Client: My target is subunit E of the V-type proton ATPase from Anaerococcus.

Its sequence is: MNNLEVILESIINEGNTESQKILDEANAKANEIINEKRNEADKRAREIIESAKKEAETIRKNETVSTERQSRDIEINAKNQVIDKVVDELLENLKNLDSDSYKRYVENTLNKSNIINGEILLSKNHKDALKNENFKGLKVSDDTVEDGFVVKSGKIEYDNRFSSIIKYNIDNIRKQISDEIFK

My starting minibinder, 64 residues long, is: MTKEEFKELAKEIARDLLEDLYEDFRKLFPGLDEEVVERIMKAAEKTAYEPLSSEEYYALFKRR

Structure prediction before any mutation:
């Protein structure tokens, strides 16, 4: 082996080594870029999934609140209809009292009062049966009321109508029921 | 809410209402005989066990 062949082999080997180094560096850079792009895509995918999960959770919560409100409205409406039916039944039975029971109601109520003069308005259903009765000396009016009785004494009106008494108190009951539903 | 669930709710409401009203009714009308009050409240109890009509039931579920 002569010295010229040794020098040529050295130049060729140095060229091949440098070429391989360039390829290795290019491949390493390419892999680094690929890994960075994959990591960015994975991060974006996770962010999209988490955003969709948060939005879905918000939608579910809003539907739950809406459903609960609707159910409560149905309960309130149901309670009010039942109350109205019960009140109507009570009032009809009071309007249709027999004349003796109605008379005792008027007498007992007047006996607890200090009314001494004036005019009594009897119910439409009972006036004819009771117009000749004595109610603490009150004048029996030609005017009537739908239920119960009213006494007019001077400028003061004493309202003993069943409908007035019931309606005043039933509004408090409705409010109490509503407050229990909404608590 | 189903029709059967609503009927049970209506009965429950009526029972609770009648319990509250019985004592208050006696106090509201002290001029009425006790026997009359008992008769009236018994009639109201029968109404409480009747279901709402189909139209009344349907109206509760109607929304706009």
């Amino acid at each position: 082996m002569n010295n010229l062949e040794v020098i040529l082999e050295s130049i060729i080997n140095e060229g091949n080594t440098e070429s391989q180094k360039i390829l290795d560096e290019a491949n390493a850079k390419a892999n680094e870029i690929i890994n960075e792009k994959r990591n960015e895509a994975d991060k974006r995918a996770r962010e999209i999934i988490e955003s969709a999960k948060k939005e879905a959770e918000t939608i579910r919560k809003n539907e739950t609140v809406s459903t609960e409100r609707q159910s409560r409205d149905i309960e309130i409406n149901a309670k009010n209809q039942v109350i109205d039916k019960v009140v109507d039944e009570l009032l009809e039975n009071l309007k249709n009292l027999d004349s003796d029971s109605y008379k005792r109601y008027v007498e007992n109520t007047l006996n607890k009062s200090n009314i001494i003069n004036g005019e009594i308005l009897l119910s439409k259903n009972h006036k004819d049966a009771l117009k000749n009765e004595n109610f603490k000396g009150l004048k029996v009016s030609d005017d009537t009321v739908e239920d119960g009785f009213v006494v007019k004494s001077g400028k003061i009106e004493y309202d003993n109508r069943f409908s007035s008494i019931i309606k005043y108190n039933i509004d408090n009951i409705r409010k109490q029921i509503s407050d229990e539903i909404f608590k | 809410m189903t029709k059967e669930e609503f009927k049970e709710l209506a009965k429950e409401i009526a029972r609770d209402l009648l319990e509250d009203l019985y004592e208050d009714f006696r106090k509201l009308f002290p001029g009425l005989d006790e026997e009359v009050v008992e008769r009236i409240m018994k009639a109201a109890e029968k109404t409480a066990y009747e279901p709402l009509s189909s139209e009344e039931y349907y109206a509760l579920f109607k929304r706009r």

Where does it sit?

Consultant: Its three helices lie against a largely helical site, where the target's hydrophobic Leu90, Leu94, Phe162 and Ile165 are bordered by charged residues such as Lys85 and Arg104. All structures and binding outcomes here are computed, not measured. Each candidate makes replacements in the best design so far, the incumbent.

Client: Binder Leu60 rests against target Asn77, Ala78 and Gln81. Does L60I improve or worsen binding?

Consultant: Neither; it looks neutral in the prediction, so the incumbent stays. Ile60 keeps only Gln81, which suggests the other contacts contribute little.

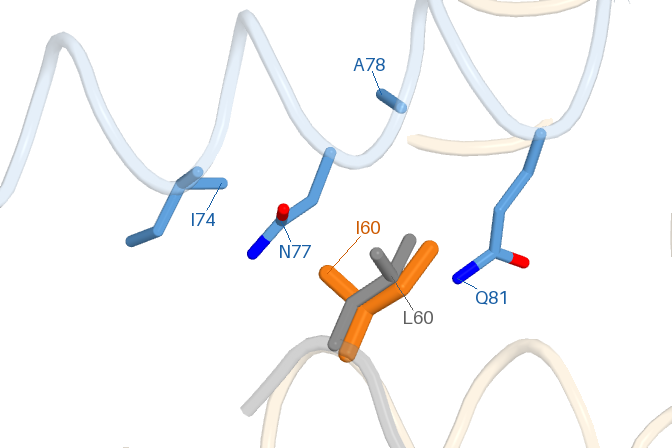
L60I beside target Asn77, Ala78 and Gln81, with the old side chain gray, the new one orange and target residues blue. In every panel, a dashed line is a polar contact in that particular model; the text follows the consensus of the predictions, so the two can differ.

Client: Binder Ile13 touches target Ala78, Lys79 and Val82, and binder Leu21 touches target Ile173. Would I13L/L21D hurt the grip?

Consultant: Yes, predicted binding weakens, and the pair is dropped. Leu13 meets target Ile181 instead, while Asp21 only grazes Ile173 and its neighbors. A carboxylate beside hydrophobic side chains may be costly, but either replacement could be responsible.

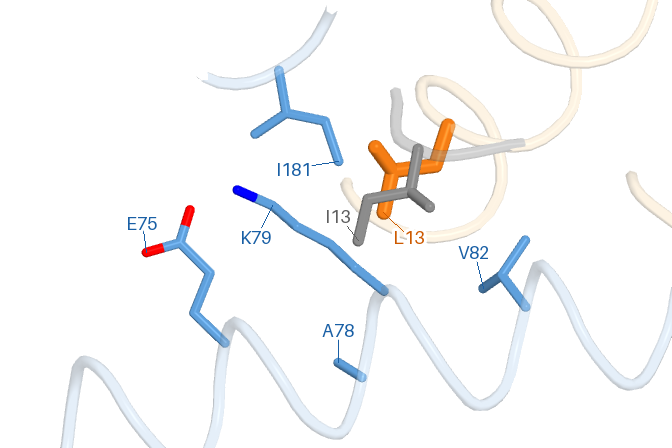
I13L with target Ala78, Lys79, Val82 and Ile181.

Client: I need a binder at least as good as the incumbent. Binder Leu28 lies against target Ile165 and Asn169. Does L28I clear that bar?

Consultant: Yes, it is predicted to match the incumbent, without displacing it. Ile28 keeps both partners, so moving the side chain's branch seems tolerated.

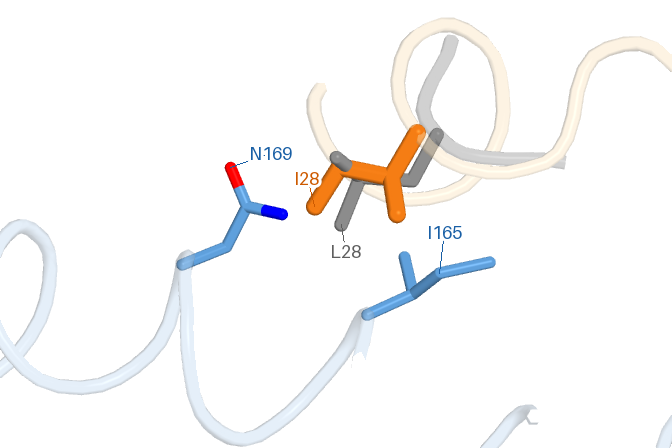
L28I with target Ile165 and Asn169.

Client: Binder Ile40 nestles against target Leu90, Asn93 and Leu94, and binder Leu60 against target Asn77, Ala78 and Gln81. Estimate whether I40K/L60F improves, impairs or maintains binding.

Consultant: It likely impairs it, by a large predicted margin, and is discarded. No reliable bound arrangement emerges, so there are no new contacts to describe. Burying lysine's charge among leucines is a plausible cause, though Phe60 may contribute.

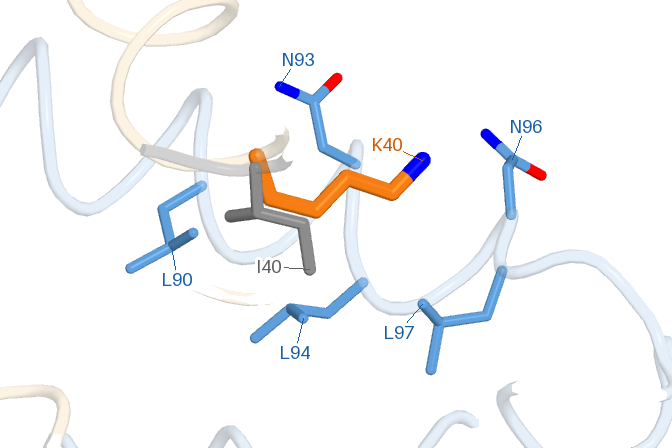
I40K with target Leu90, Asn93 and Leu94.

Client: Binder Leu17 contacts target Ile83 and Val86. Could L17F give a tighter hold?

Consultant: No, the modelled hold stays similar, and leucine remains. The larger ring keeps both partners and reaches target Ile173, while binder Met1 loses target Ile74. Extra reach apparently brings no net benefit.

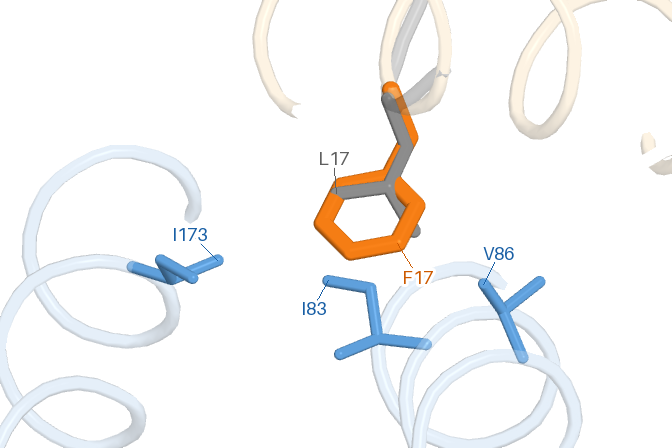
L17F with target Ile83, Val86 and Ile173.

Client: Binder Val36 just brushes target Leu97 and Ser101. Can you tell me whether V36L improves or worsens binding?

Consultant: Neither; it is predicted to be neutral and is not kept. Leu36 settles against target Ser101 and Arg104, and binder Glu35 gains a salt bridge to that arginine. Binder Asp33 loses its packing there, so gains and losses may cancel.

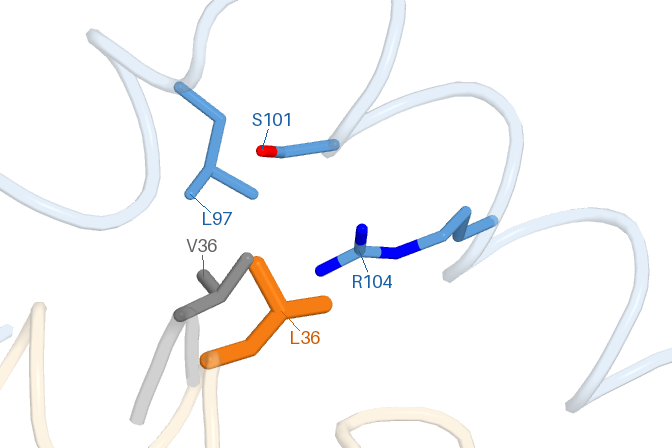
V36L with target Leu97, Ser101 and Arg104.

Client: Back to binder Leu28, on target Ile165 and Asn169. Would L28M hurt the grip?

Consultant: No, it improves predicted binding and becomes the incumbent. Met28 keeps the same partners, so they alone don't explain the gain. Elsewhere, binder Leu32 gains target Leu94 and binder Glu50 makes a backbone hydrogen bond to target Lys85, while some other contacts disappear. Flexible, unbranched methionine may let the binder settle in a way leucine and isoleucine don't.

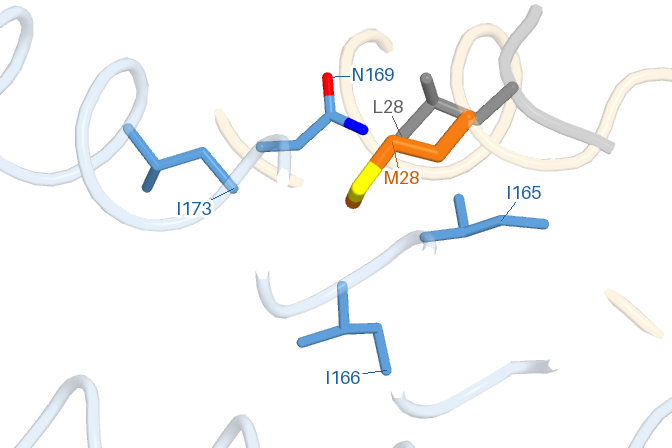
L28M with target Ile165, Ile166, Asn169 and Ile173.

Client: Binder Pro30 makes a backbone hydrogen bond to target Lys112. Binder Glu56 makes one to target Gln81 and also leans on it. Is P30G/E56I at least as good as the new incumbent?

Consultant: No, it falls far short in the prediction and is dropped. Gly30 keeps its bond, while Ile56 leaves Gln81 for target Lys85. Glycine may loosen a loop that proline stiffens, or the lost Gln81 bond may matter; the pair doesn't separate these.

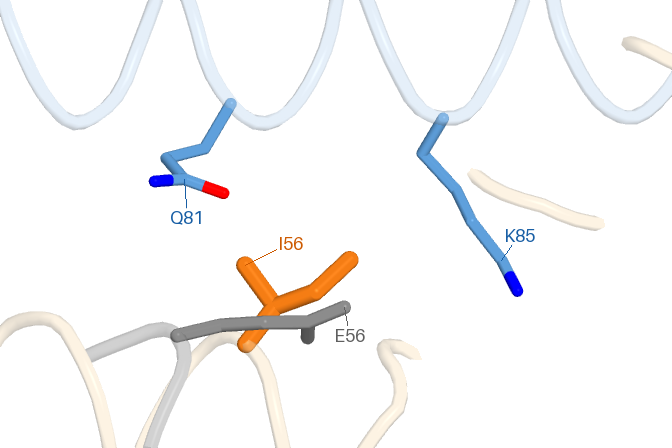
E56I with target Gln81 and Lys85.

Client: Binder Asp24 only skims target Ile173. What is your estimate for D24S?

Consultant: It likely maintains binding, by the prediction, so the incumbent stands. Ser24 has no lasting target contact, and there seems little to lose here.

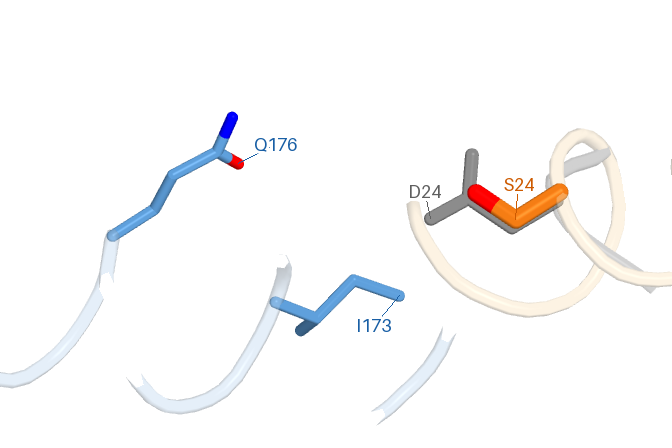
D24S with target Ile173 and Gln176.

Client: Binder Asp33 forms a salt bridge with target Arg104, and binder Ile40 sits on target Leu90, Asn93 and Leu94. Could D33E/I40Y tighten the hold?

Consultant: No, the computed hold is looser, and neither is kept. Glu33 preserves the bridge. Tyr40 trades Leu90 for target Leu97, and binder Phe25 loses target Leu94, hinting that the bulky ring disturbs the hydrophobic cluster.

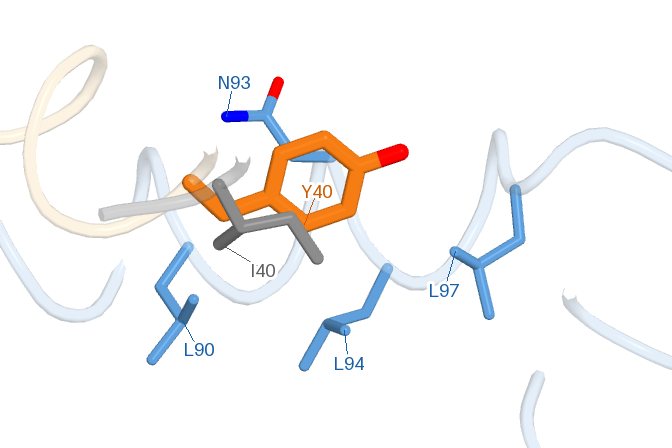
I40Y with target Leu90, Asn93, Leu94 and Leu97.

Client: Binder Phe29 sits among target Leu94, Tyr105, Phe162, Ile165 and Ile166. Binder Leu60 touches target Asn77, Ala78 and Gln81, with a backbone hydrogen bond to Asn77. Does F29M/L60F improve or worsen binding?

Consultant: It worsens predicted binding and is set aside. Met29 loses Tyr105, while Phe60 lies against target Ile74 and Asn77 without the hydrogen bond. The pocket may prefer an aromatic ring at binder position 29, but L60F appears in both this and the I40K candidate and could share the blame.

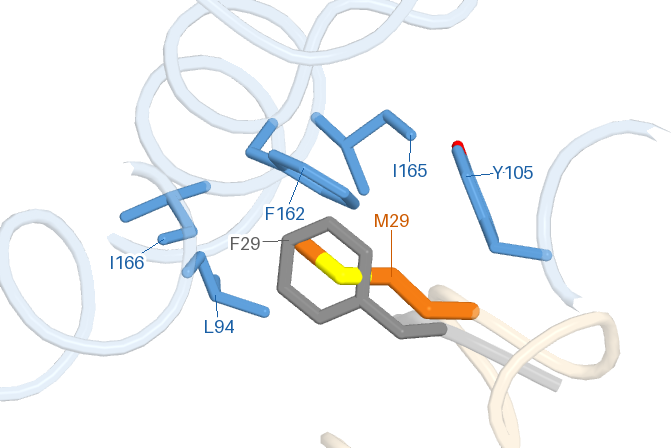
F29M with target Leu94, Tyr105, Phe162, Ile165 and Ile166.

Client: With binder Asp33 paired to target Arg104, would D33E alone hurt the grip?

Consultant: No, binding is expected to hold steady, and the incumbent stays. The longer acid keeps both the packing and the salt bridge. That points to I40Y as the likely liability in D33E/I40Y.

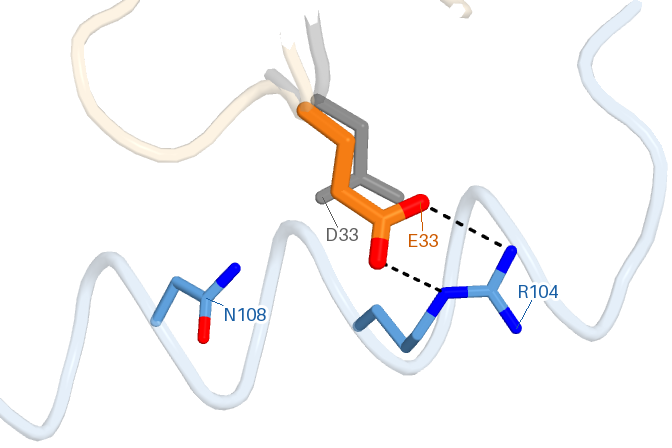
D33E with target Arg104 and Asn108.

Client: Binder Asp24 grazes target Ile173, and binder Lys62 has a backbone hydrogen bond to target Asn77. Does D24S/K62Q meet the incumbent's standard?

Consultant: Yes, it matches it in the prediction, but is not adopted. Ser24 grazes Ile173 too, and Gln62 only brushes Asn77, so that hydrogen bond seems dispensable.

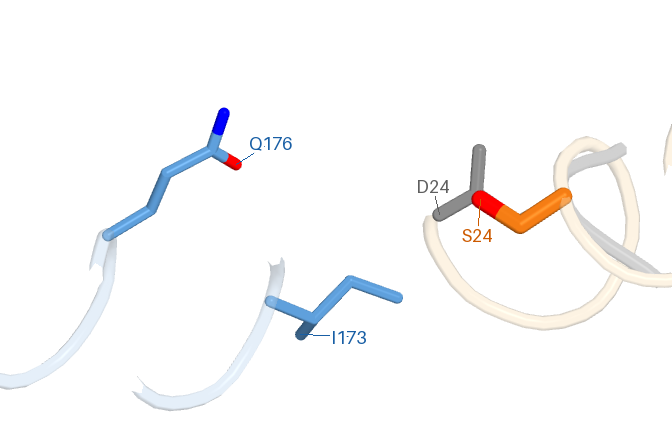
D24S with target Ile173 and Gln176.

Client: Binder Arg64 has only a glancing contact with target Asn77. Estimate whether R64D improves, impairs or maintains binding.

Consultant: It likely maintains it; the prediction leaves the incumbent in place. Asp64 finds no consistent partner, and this chain end is probably too loosely engaged for charge reversal to matter.

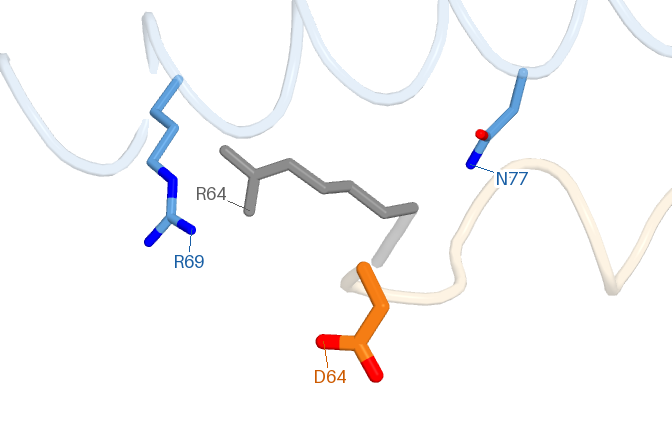
R64D with target Arg69 and Asn77.

Client: Binder Phe25 presses on target Leu90 and Leu94. Could F25Y give a tighter hold?

Consultant: No, the predicted hold is far looser, so phenylalanine stays. Tyr25 has no stable contact with the target. The only addition is a hydroxyl, which probably finds neither room nor a hydrogen-bond partner against those leucines.

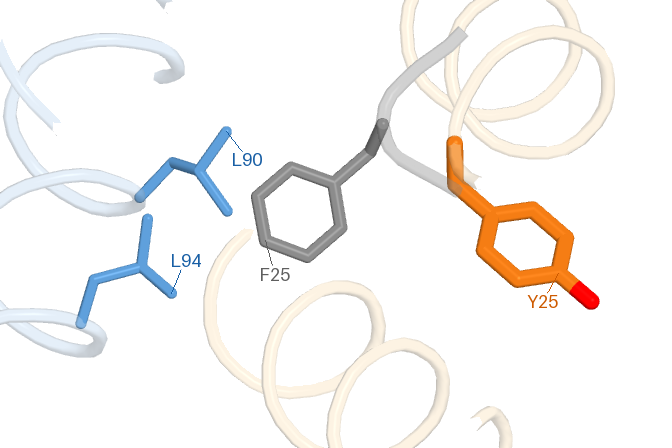
F25Y with target Leu90 and Leu94.

Client: Binder Arg39 lightly touches target Leu97 and Asp98. Does R39K improve or worsen binding?

Consultant: Neither; it is computed to be neutral and is not carried forward. Lys39 keeps the charge but has no persistent target contact, suggesting those light touches add little.

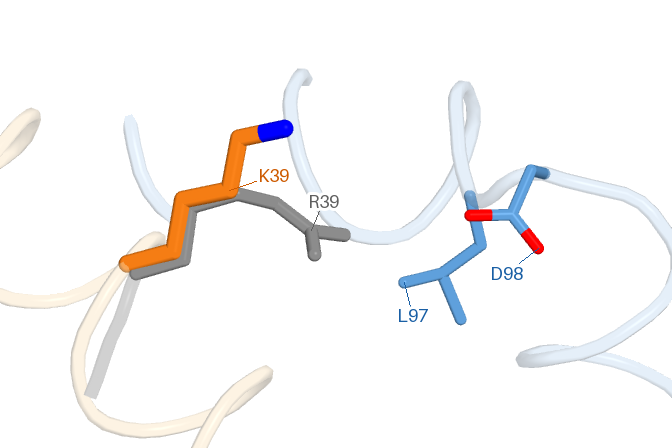
R39K with target Leu97 and Asp98.

Client: Binder Leu17 lies on target Val82, Ile83 and Val86, while binder Pro51 scarcely reaches target Lys85. Would L17I/P51A hurt the grip?

Consultant: No, predicted binding improves greatly, and this becomes the incumbent. The binder shifts on the target: Ile17 now meets target Ile177 and Glu180, and Ala51 rests on target Val82. Binder Ile13 leaves target Ala78 and Lys79 and joins binder Phe6 on target Phe182. Removing proline may relax the second helix, and isoleucine's shape may suit the new position, but neither replacement can be credited alone. The gain comes despite binder Asp16 approaching the like charge of Glu180.

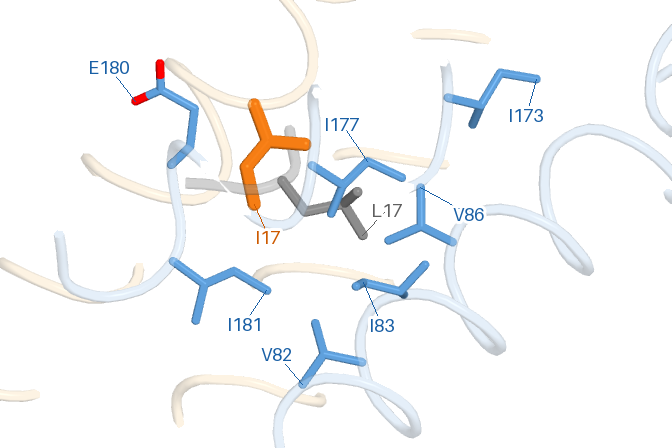
L17I with target Val82, Ile83, Val86, Ile177 and Glu180.

Client: Binder Met41 grazes target Leu90, and binder Leu60 now touches target Ile74. Does M41L/L60I clear the bar this incumbent sets?

Consultant: Yes, it is predicted to match it, and the incumbent stays. Leu41 still only grazes Leu90, while Ile60 keeps Ile74 and adds target Glu75. Both conservative replacements seem to leave the main packing intact.

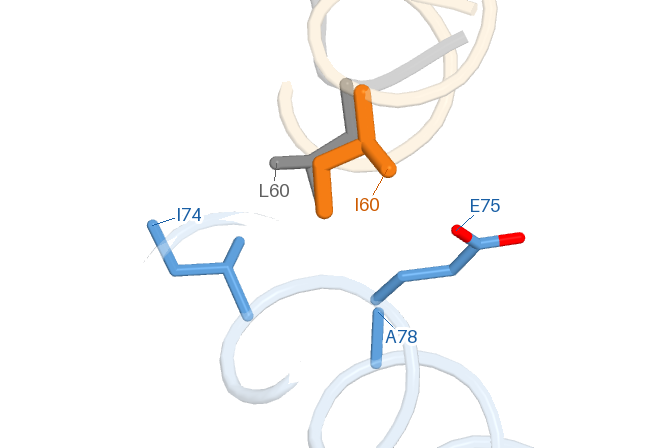
L60I with target Ile74, Glu75 and Ala78.

Client: Which design is best overall?

Consultant: The one carrying L17I/L28M/P51A. It is predicted to bind far better than the start, with a confidently modelled interface.

Its sequence is: MTKEEFKELAKEIARDILEDLYEDFRKMFPGLDEEVVERIMKAAEKTAYEALSSEEYYALFKRR

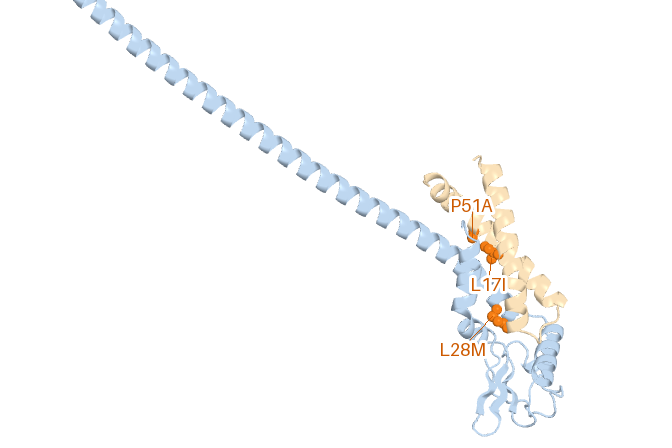
The whole final complex, with the target pale blue, the binder pale orange and the L17I/L28M/P51A side chains as orange spheres.

Client: What does this target want from a binder?

Consultant: The predictions favor a closely fitted hydrophobic center: binder Phe25 and Ile40 on target Leu90 and Leu94, and binder Phe29 against target Leu94, Phe162, Ile165 and Ile166. At binder position 28, methionine is favored over leucine or isoleucine. At the rim, either acid at binder position 33 pairs with target Arg104.

They also favor Ile17 and Ala51 together, in an arrangement where binder Phe6, Ile13, Leu52, Tyr57 and Phe61 gather around target Phe182.

Avoid tyrosine at binder position 25 and probably at 40. Lys40, Asp21, Leu13, Met29, Gly30, Ile56 and Phe60 in the binder are suspect, though each appears only in paired replacements. Binder positions 24, 36, 39, 62 and 64 look tolerant before the shift. Afterward, binder Asp24 hydrogen-bonds to target Asn172 and Gln176, and binder Arg64 forms a salt bridge with target Glu75, so the predicted interface argues for keeping both.